Mutational analysis of an antibody Fv designed against a Paracoccus sphaerophysae protein

The target is a haemolysin-type calcium binding-related domain-containing protein from Paracoccus sphaerophysae, and the sequence used may represent a single domain: MSGGYGRDQFIFDGGRDMIRDFDAAQCELIRINVDGFDSYDDVMAVATQQGDDAVFTLGQWKVLTLDNVKLSELSADHFFFA

The binder is an antibody Fv, numbered sequentially along each chain, which starts as: VH: QVQLQESGPGLVAPSQSLSITCTVSGFSLSSRAINWVRQPPGKGLEWLGMIVTEDLIFYNSALKSRLSISKDNSKSQVFLKMNSLHTDDTARYYCARIRGFPLDYWGQGTTLTVSS VL: DIVLTQSPASLSASVGETVTITCRASGNIDIFLAWYQQKQGKSPQLLVYSASTLADGVPSRFSGSGSGTQYSLKINSLQPEDFGSYYCQHKESIPLTFGGGTKLEIK

Here is the predicted structure of the unmutated complex.
């Protein structure tokens, strides 16, 4: 999935998704709707830096990739849990 | 307050199996990943694995053929099982909670001695 | 896989001295580095995370620094309770990785 210019909101609830233009500097937001992941610390526990991409393995069939994002660019302000 | 406490058999013969229980309090086990770490006498720390959900478990690849991690959220317990023990498995075994990146709370550890 | 190399492996120092322990990563780990203190017979305790952020309750004489592949833990004005082993730890991926440790002994 891709966002446009400006501040975007992305929703992840499963599958193998890639966000190609996530912009941490614009404080864009990812809504995480996956059982067992209720906080920023939960998602960062399963976070991996794969080259230039941030990859979150929330389950075997629940993998989120942020294209060209360093994990160090992310904070709790980029995630919403519902 | 967050607490973790390990309990295990203490002394086990080679080729037998290890079962260690980590009991947690002060947080919900359903919302926090738990790691297992061991430390042989006089040596450094070795990560064994992490359980995130009942179905999402990560293992140290060198040991995964012998390891099984599971949990019971309703009992606030995490279980480490290791088969085919060798004397090299003699170590202090810890459970620890991850907070994003660091392991912020550790149990006191329980010592396993593998000896004939 | 990232390898963490700590140096020195052991260090003797007197109360009141300042010491620095280093941790070198085999590849860039940004600032995803933590330091732990382990006193004899005790479990490790978190000292520093994100390279330079002190954990709650840690005295200000401890400080972490570094970025990329080079990281340091500095202990100003050593106290008797500071002697023990220190471990760096990295997690930018799964699995977690520990350094080999540094034993700090009283001289």
């Amino acid at each position: 999935m891709s966002g446009g210019y400006g501040r975007d909101q992305f929703i992840f609830d499963g599958g193998r998704d890639m966000i190609r233009d996530f912009d941490a500097a614009q404080c864009e937001l990812i809504r995480i709707n996956v059982d067992g992941f209720d906080s920023y610390d939960d998602v960062m526990a399963v976070a991996t830096q794969q080259g230039d991409d941030a990859v979150f393995t929330l389950g075997q069939w629940k993998v989120l990739t942020l294209d060209n994002v360093k994990l160090s660019e992310l904070s709790a302000d980029h995630f919403f849990f519902a | 307050q967050v607490q973790l406490q390990e309990s295990g058999p203490g002394l086990v013969a080679p080729s037998q199996s290890l079962s260690i229980t980590c009991t947690v309090s002060g947080f919900s086990l359903s919302s926090r990943a738990i790691n297992w770490v061991r430390q042989p006498p006089g040596k450094g720390l070795e990560w064994l694995g992490m359980i995130v959900t009942e179905d999402l478990i990560f293992y140290n690849s060198a040991l995964k053929s012998r390891l099984s991690i599971s949990k019971d959220n309703s009992k606030s317990q995490v279980f480490l099982k290791m088969n085919s023990l060798h004397t090299d498995d003699t170590a202090r075994y810890y459970c620890a909670r991850i907070r994003g990146f660091p392991l912020d709370y550790w149990g006191q550890g329980t010592t396993l001695t593998v000896s004939s | 896989d990232i390898v963490l190399t700590q140096s020195p492996a052991s260090l003797s120092a007197s109360v009141g001295e300042t010491v620095t322990i280093t941790c070198r990563a085999s590849g860039n780990i940004d600032i995803f580095l933590a330091w732990y203190q382990q006193k004899q017979g005790k479990s490790p305790q978190l000292l520093v995370y994100s390279a330079s952020t002190l954990a709650d309750g840690v005295p200000s004489r401890f400080s972490g620094s570094g970025s990329g592949t080079q990281y340091s833990l500095k202990i100003n004005s050593l106290q008797p309770e500071d002697f023990g082993s220190y471990y760096c730890q990295h997690k930018e991926s799964i699995p977690l990785t520990f350094g080999g440790g540094t034993k700090l002994e009283i001289k």

The site spans a loop (G36, F37), a helix (D41, D42, M44 to V46), two strands (A47 to Q49, T57 to G59) and the segment K70 to S72. All structures and outcomes here come from computational prediction, and real binding may differ.

In the starting model, VH V52 rests on target F37 and V46, and VH L56 on target F37, L58 and G59. VH F58 and VL I94 also meet target V46, while VL F32 covers target L71 and S72. VL K91 hydrogen bonds to the target backbone at A45 and A47, and VL E92 pairs its backbone with that of target Q49. Each variant is made from, and compared with, the best design so far, called the working design.

VH V52P/G100D scores far below the starting design. VH V52 supplies hydrophobic contact, VH G100 lightly touches target D41, M44 and A45, and the variant cannot be placed reliably. Proline may distort CDR-H2, or aspartate may be repelled by target D41, but the two effects cannot be separated.

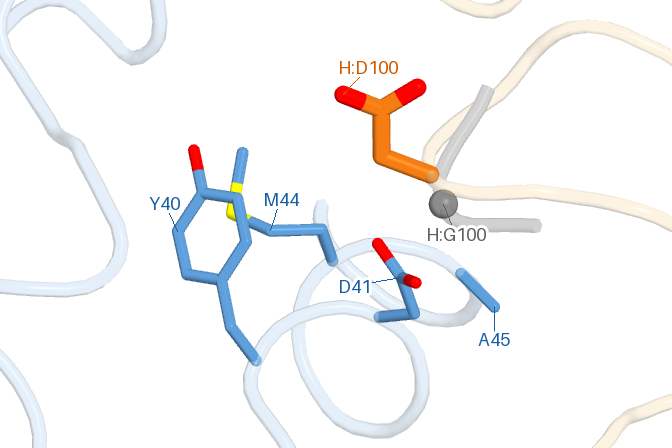
VH G100D beside target Y40, D41, M44 and A45, with the old side chain in gray, the new one in orange and target residues in blue. Each close-up shows one of several predicted models, with close polar atoms joined by dashes; the text follows the consensus of the predictions, so the two can differ.

VH I57P gives a predicted loss. The isoleucine has no steady contact with the target, yet the variant's pose is uncertain. Proline restricts the backbone and may, in this background, disturb the contacting neighbours VH L56 and F58.

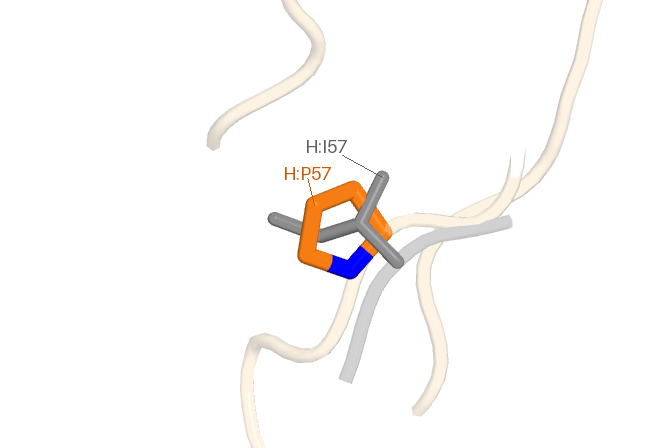
VH I57P laid onto the earlier design's pose, with no target residue close enough to draw.

With VH F58T/VL K91Y, the predicted loss is large, and no dependable pose emerges. Threonine offers target V46 less surface than phenylalanine, and tyrosine lacks the ammonium group with which lysine can bond to several backbone carbonyls. Either change could be responsible.

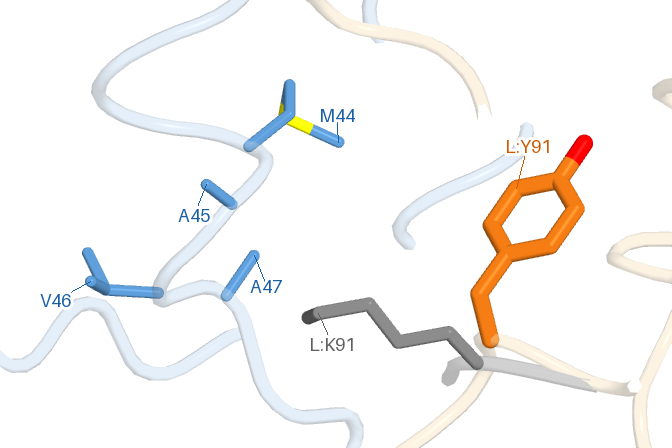
VL K91Y laid onto the earlier design's pose, beside target M44, A45, V46 and A47.

VH F101Y/VL D30Q falls far below the working design. Beforehand, VH F101 has no persistent contact and VL D30 only grazes target S72; afterwards, the binder's position is unresolved. Such sparse contacts do not explain the loss.

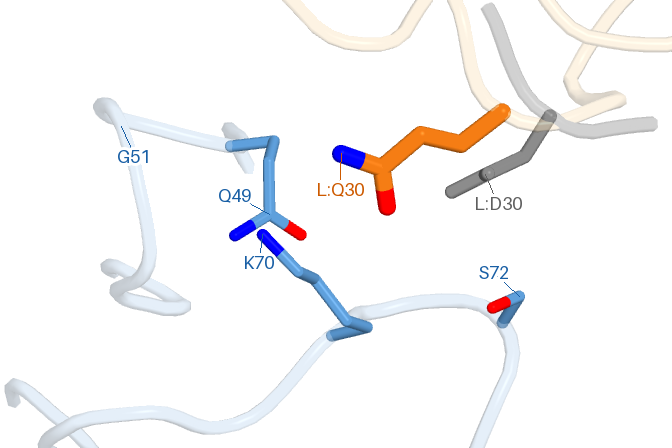
VL D30Q with target Q49, G51, K70 and S72.

VL E92D leaves the prediction essentially unchanged and is not kept. Glutamate lies against target Q49 and shares a backbone hydrogen bond with it, whereas the shorter aspartate only brushes target T48 and Q49. The glutamate's contacts therefore seem to offer little net advantage.

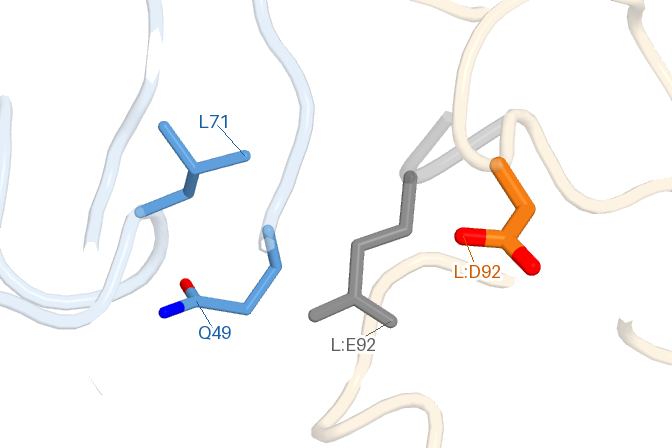
VL E92D with target Q49 and L71.

VH F101T scores below the working design. The phenylalanine has no stable partner on the target, and the variant cannot be positioned with confidence. An indirect effect on the shape of CDR-H3 is possible.

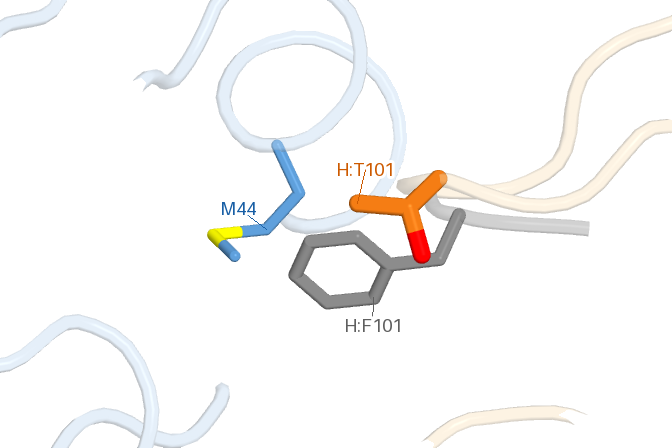
VH F101T beside target M44.

For VH S30Q/VL F32T, the result is a large predicted loss, with no reliable pose. VH S30 only skims target G36, while the VL F32 ring lies on target L71 and S72. Removing that broad aromatic surface is the likelier cause, although neither mutation is tested alone.

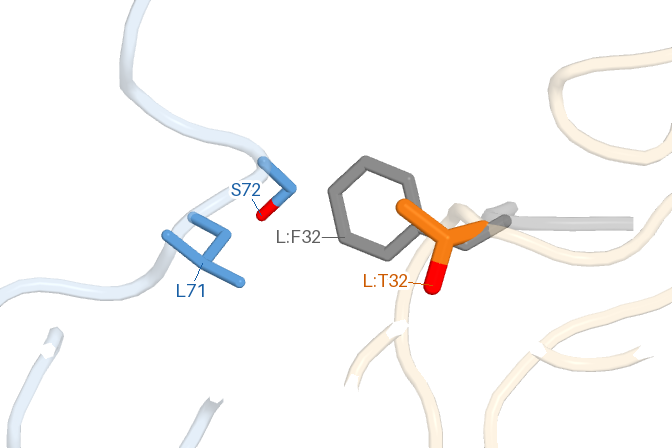
VL F32T with target L71 and S72.

VH A33F/VL I94L scores above the working design and replaces it. Where alanine had no steady contact, VH F33 reaches target F37, D42 and A45. VL L94 gives up the isoleucine's contact with target V46 and merely grazes target T48. Elsewhere, VH F58 gains target T57 and VL F32 gains target M44. The new ring plausibly fills space between the target's loop and helix, but the gain belongs to the pair.

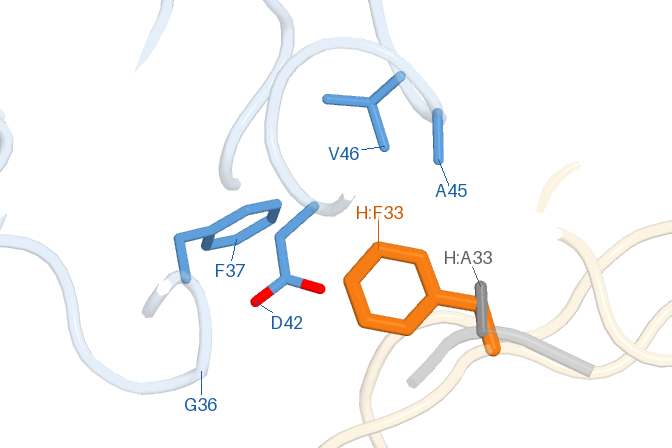
VH A33F with target G36, F37, D42, A45 and V46.

VL E92L brings a predicted gain and is carried forward. Leucine keeps both the contact with target Q49 and the backbone hydrogen bond, which needs no particular side chain, and adds contact with target L71. Since aspartate and glutamate score alike, the advantage probably comes from replacing a carboxylate with nonpolar surface beside the target's leucine.

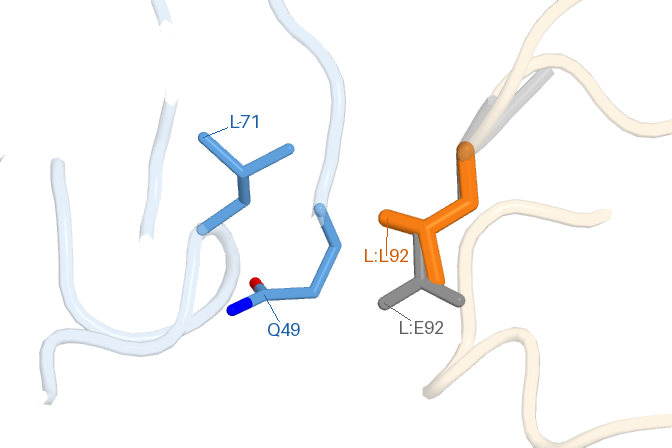
VL E92L with target Q49 and L71.

VH S30L/V52H produces a predicted loss. VH L30 loses the serine's faint contact with target G36. VH H52 keeps target F37 and hydrogen bonds to the backbone of target G36, but leaves target V46. VH F33 gains target V46 and VH L56 regains target F37, while VH I98 loses target A45. The new hydrogen bond may be a poor exchange for the valine's compact hydrophobic fit, though VH S30L could also contribute.

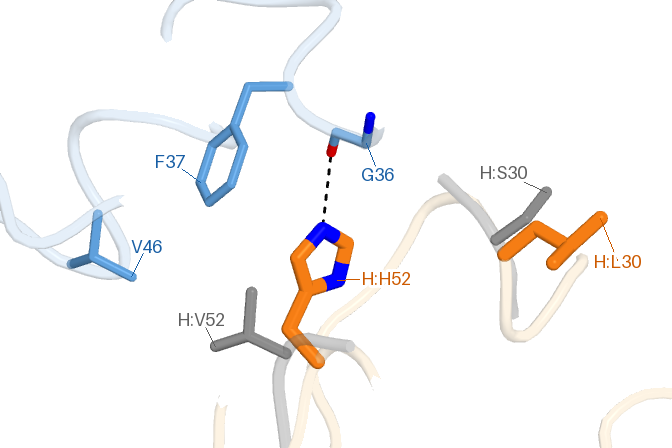
VH S30L/V52H with target G36, F37 and V46.

VH I57P/VL I31Y scores about level with the working design and is not retained. Neither position holds a steady contact before or after mutation, consistent with both side chains lying outside the main interface.

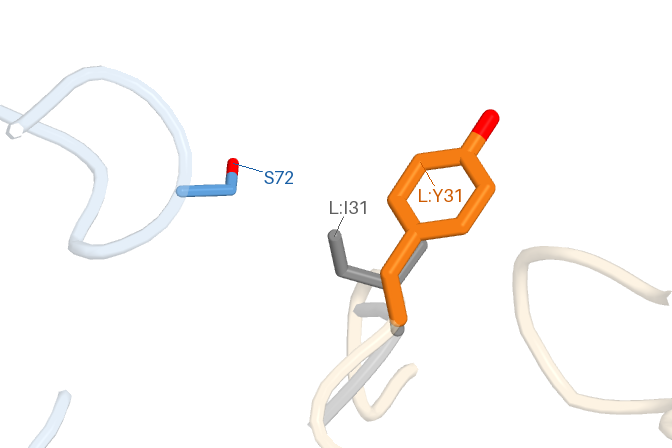
VL I31Y beside target S72.

VH I57P alone, in the current working design, makes no appreciable difference and is set aside. Neither isoleucine nor proline engages the target. The same mutation scores below the starting design, so the interface as since modified may better tolerate a backbone constraint.

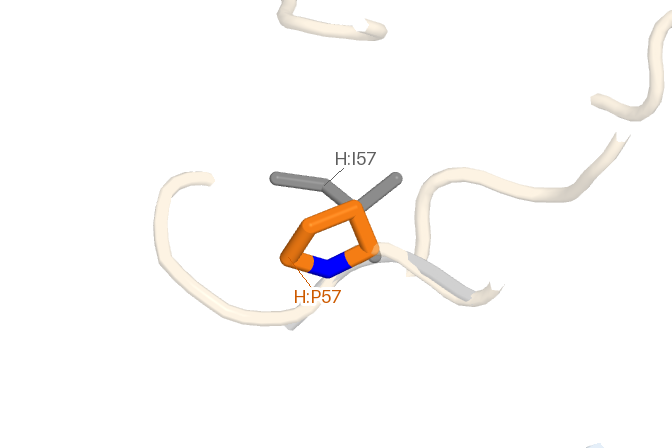
VH I57P, with no target residue near enough to be shown.

VH P102Y/VL I29V yields a predicted gain and becomes the working design. Neither position steadily touches the target before or after, but neighbouring VH F101 now lies against target M44 and L71. Meanwhile, VH G100 loses a backbone hydrogen bond to target A45, and VL F32 loses target M44. The effect appears indirect: replacing proline may let CDR-H3 settle differently, with a possible contribution from VL V29.

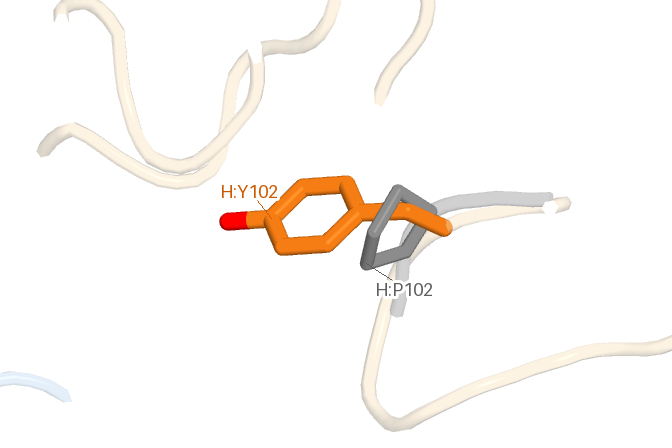
VH P102Y, with no target residue within drawing distance.

VH F101T/Y102P, which restores the proline, scores below the working design. VH T101 only brushes target M44, where phenylalanine covered target M44 and L71, and VH position 102 remains out of contact. VL F32 recovers target M44, but VL K91 loses a hydrogen bond to that residue's backbone. This pair alone cannot show which mutation matters.

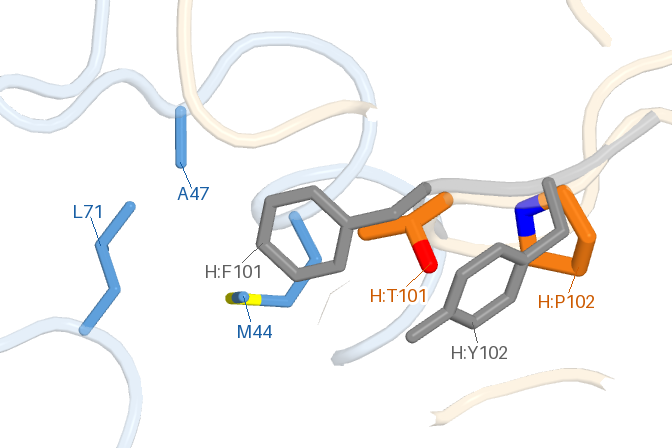
VH F101T/Y102P with target M44, A47 and L71.

VH F33I/I98V leads to a large predicted loss. VH I33 no longer reaches target F37 and scarcely meets target D42 and A45, while VH F58 loses target V46. VH V98 preserves the isoleucine's contact with target A45. This points to the missing aromatic ring, for which a branched aliphatic side chain seems a poor substitute, although the mutations are not separated.

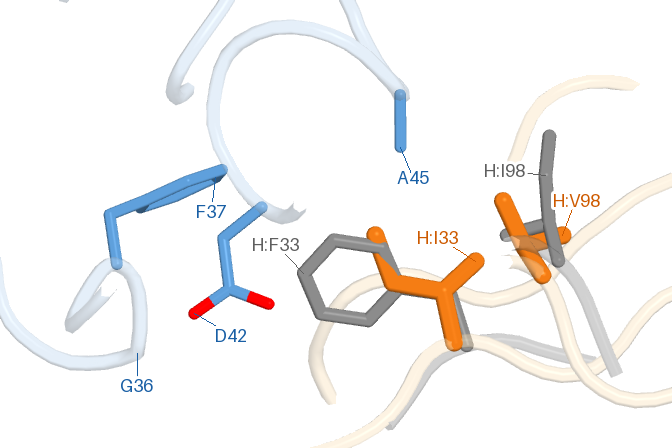
VH F33I/I98V with target G36, F37, D42 and A45.

VH F101T, with VH Y102 left in place, scores on a par with the working design and is not adopted. Threonine again loses target L71 and only grazes target M44, with the same shifts at VL F32 and K91 as in VH F101T/Y102P. The ring's contacts thus appear dispensable here, and that pair's loss probably depends on the proline. In agreement, VH F101T also gives a loss in the starting design, which has VH P102.

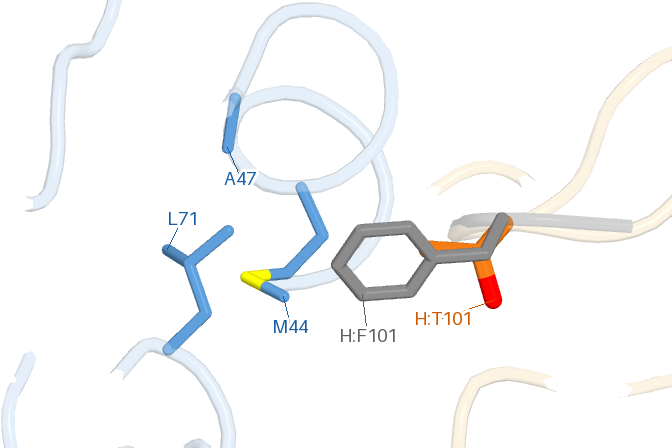
VH F101T with target M44, A47 and L71.

The best design overall carries VH A33F/P102Y and VL I29V/E92L/I94L. It scores far above the start, and its interface is predicted with moderate confidence. Its sequence is: VH: QVQLQESGPGLVAPSQSLSITCTVSGFSLSSRFINWVRQPPGKGLEWLGMIVTEDLIFYNSALKSRLSISKDNSKSQVFLKMNSLHTDDTARYYCARIRGFYLDYWGQGTTLTVSS VL: DIVLTQSPASLSASVGETVTITCRASGNVDIFLAWYQQKQGKSPQLLVYSASTLADGVPSRFSGSGSGTQYSLKINSLQPEDFGSYYCQHKLSLPLTFGGGTKLEIK

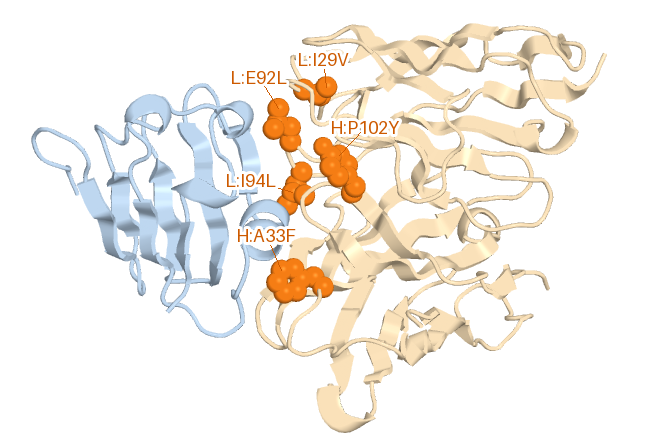
The final complex, with the target in pale blue, the binder in pale orange and side chains that differ from the start as orange spheres.

The predictions favor a binder that covers the target's exposed hydrophobic residues and hydrogen bonds to the adjoining backbone. Around target F37, A45 and V46, this suggests an aromatic ring at VH 33 and a compact nonpolar residue at VH 52, supported by VH F58 and I98, with VH L56 on the neighbouring strand. Around target L71, it suggests an aromatic ring at VL 32 and leucine rather than an acid at VL 92. VL K91 bonds to the target backbone at M44, A45 and A47, and VL L92 at Q49. The final model adds a hydrogen bond from VL D30 to target S72 and an untested salt bridge from VH R99 to target D41.

The predictions disfavor shrinking the rings at VH 33, VH 58 or VL 32, replacing VH V52 or VL K91, and placing an acid at VH 100, although each of these lessons rests on paired mutations. In CDR-H3 they favor tyrosine over proline at VH 102, despite its lack of direct contact, and with that tyrosine present VH 101 accepts either phenylalanine or threonine.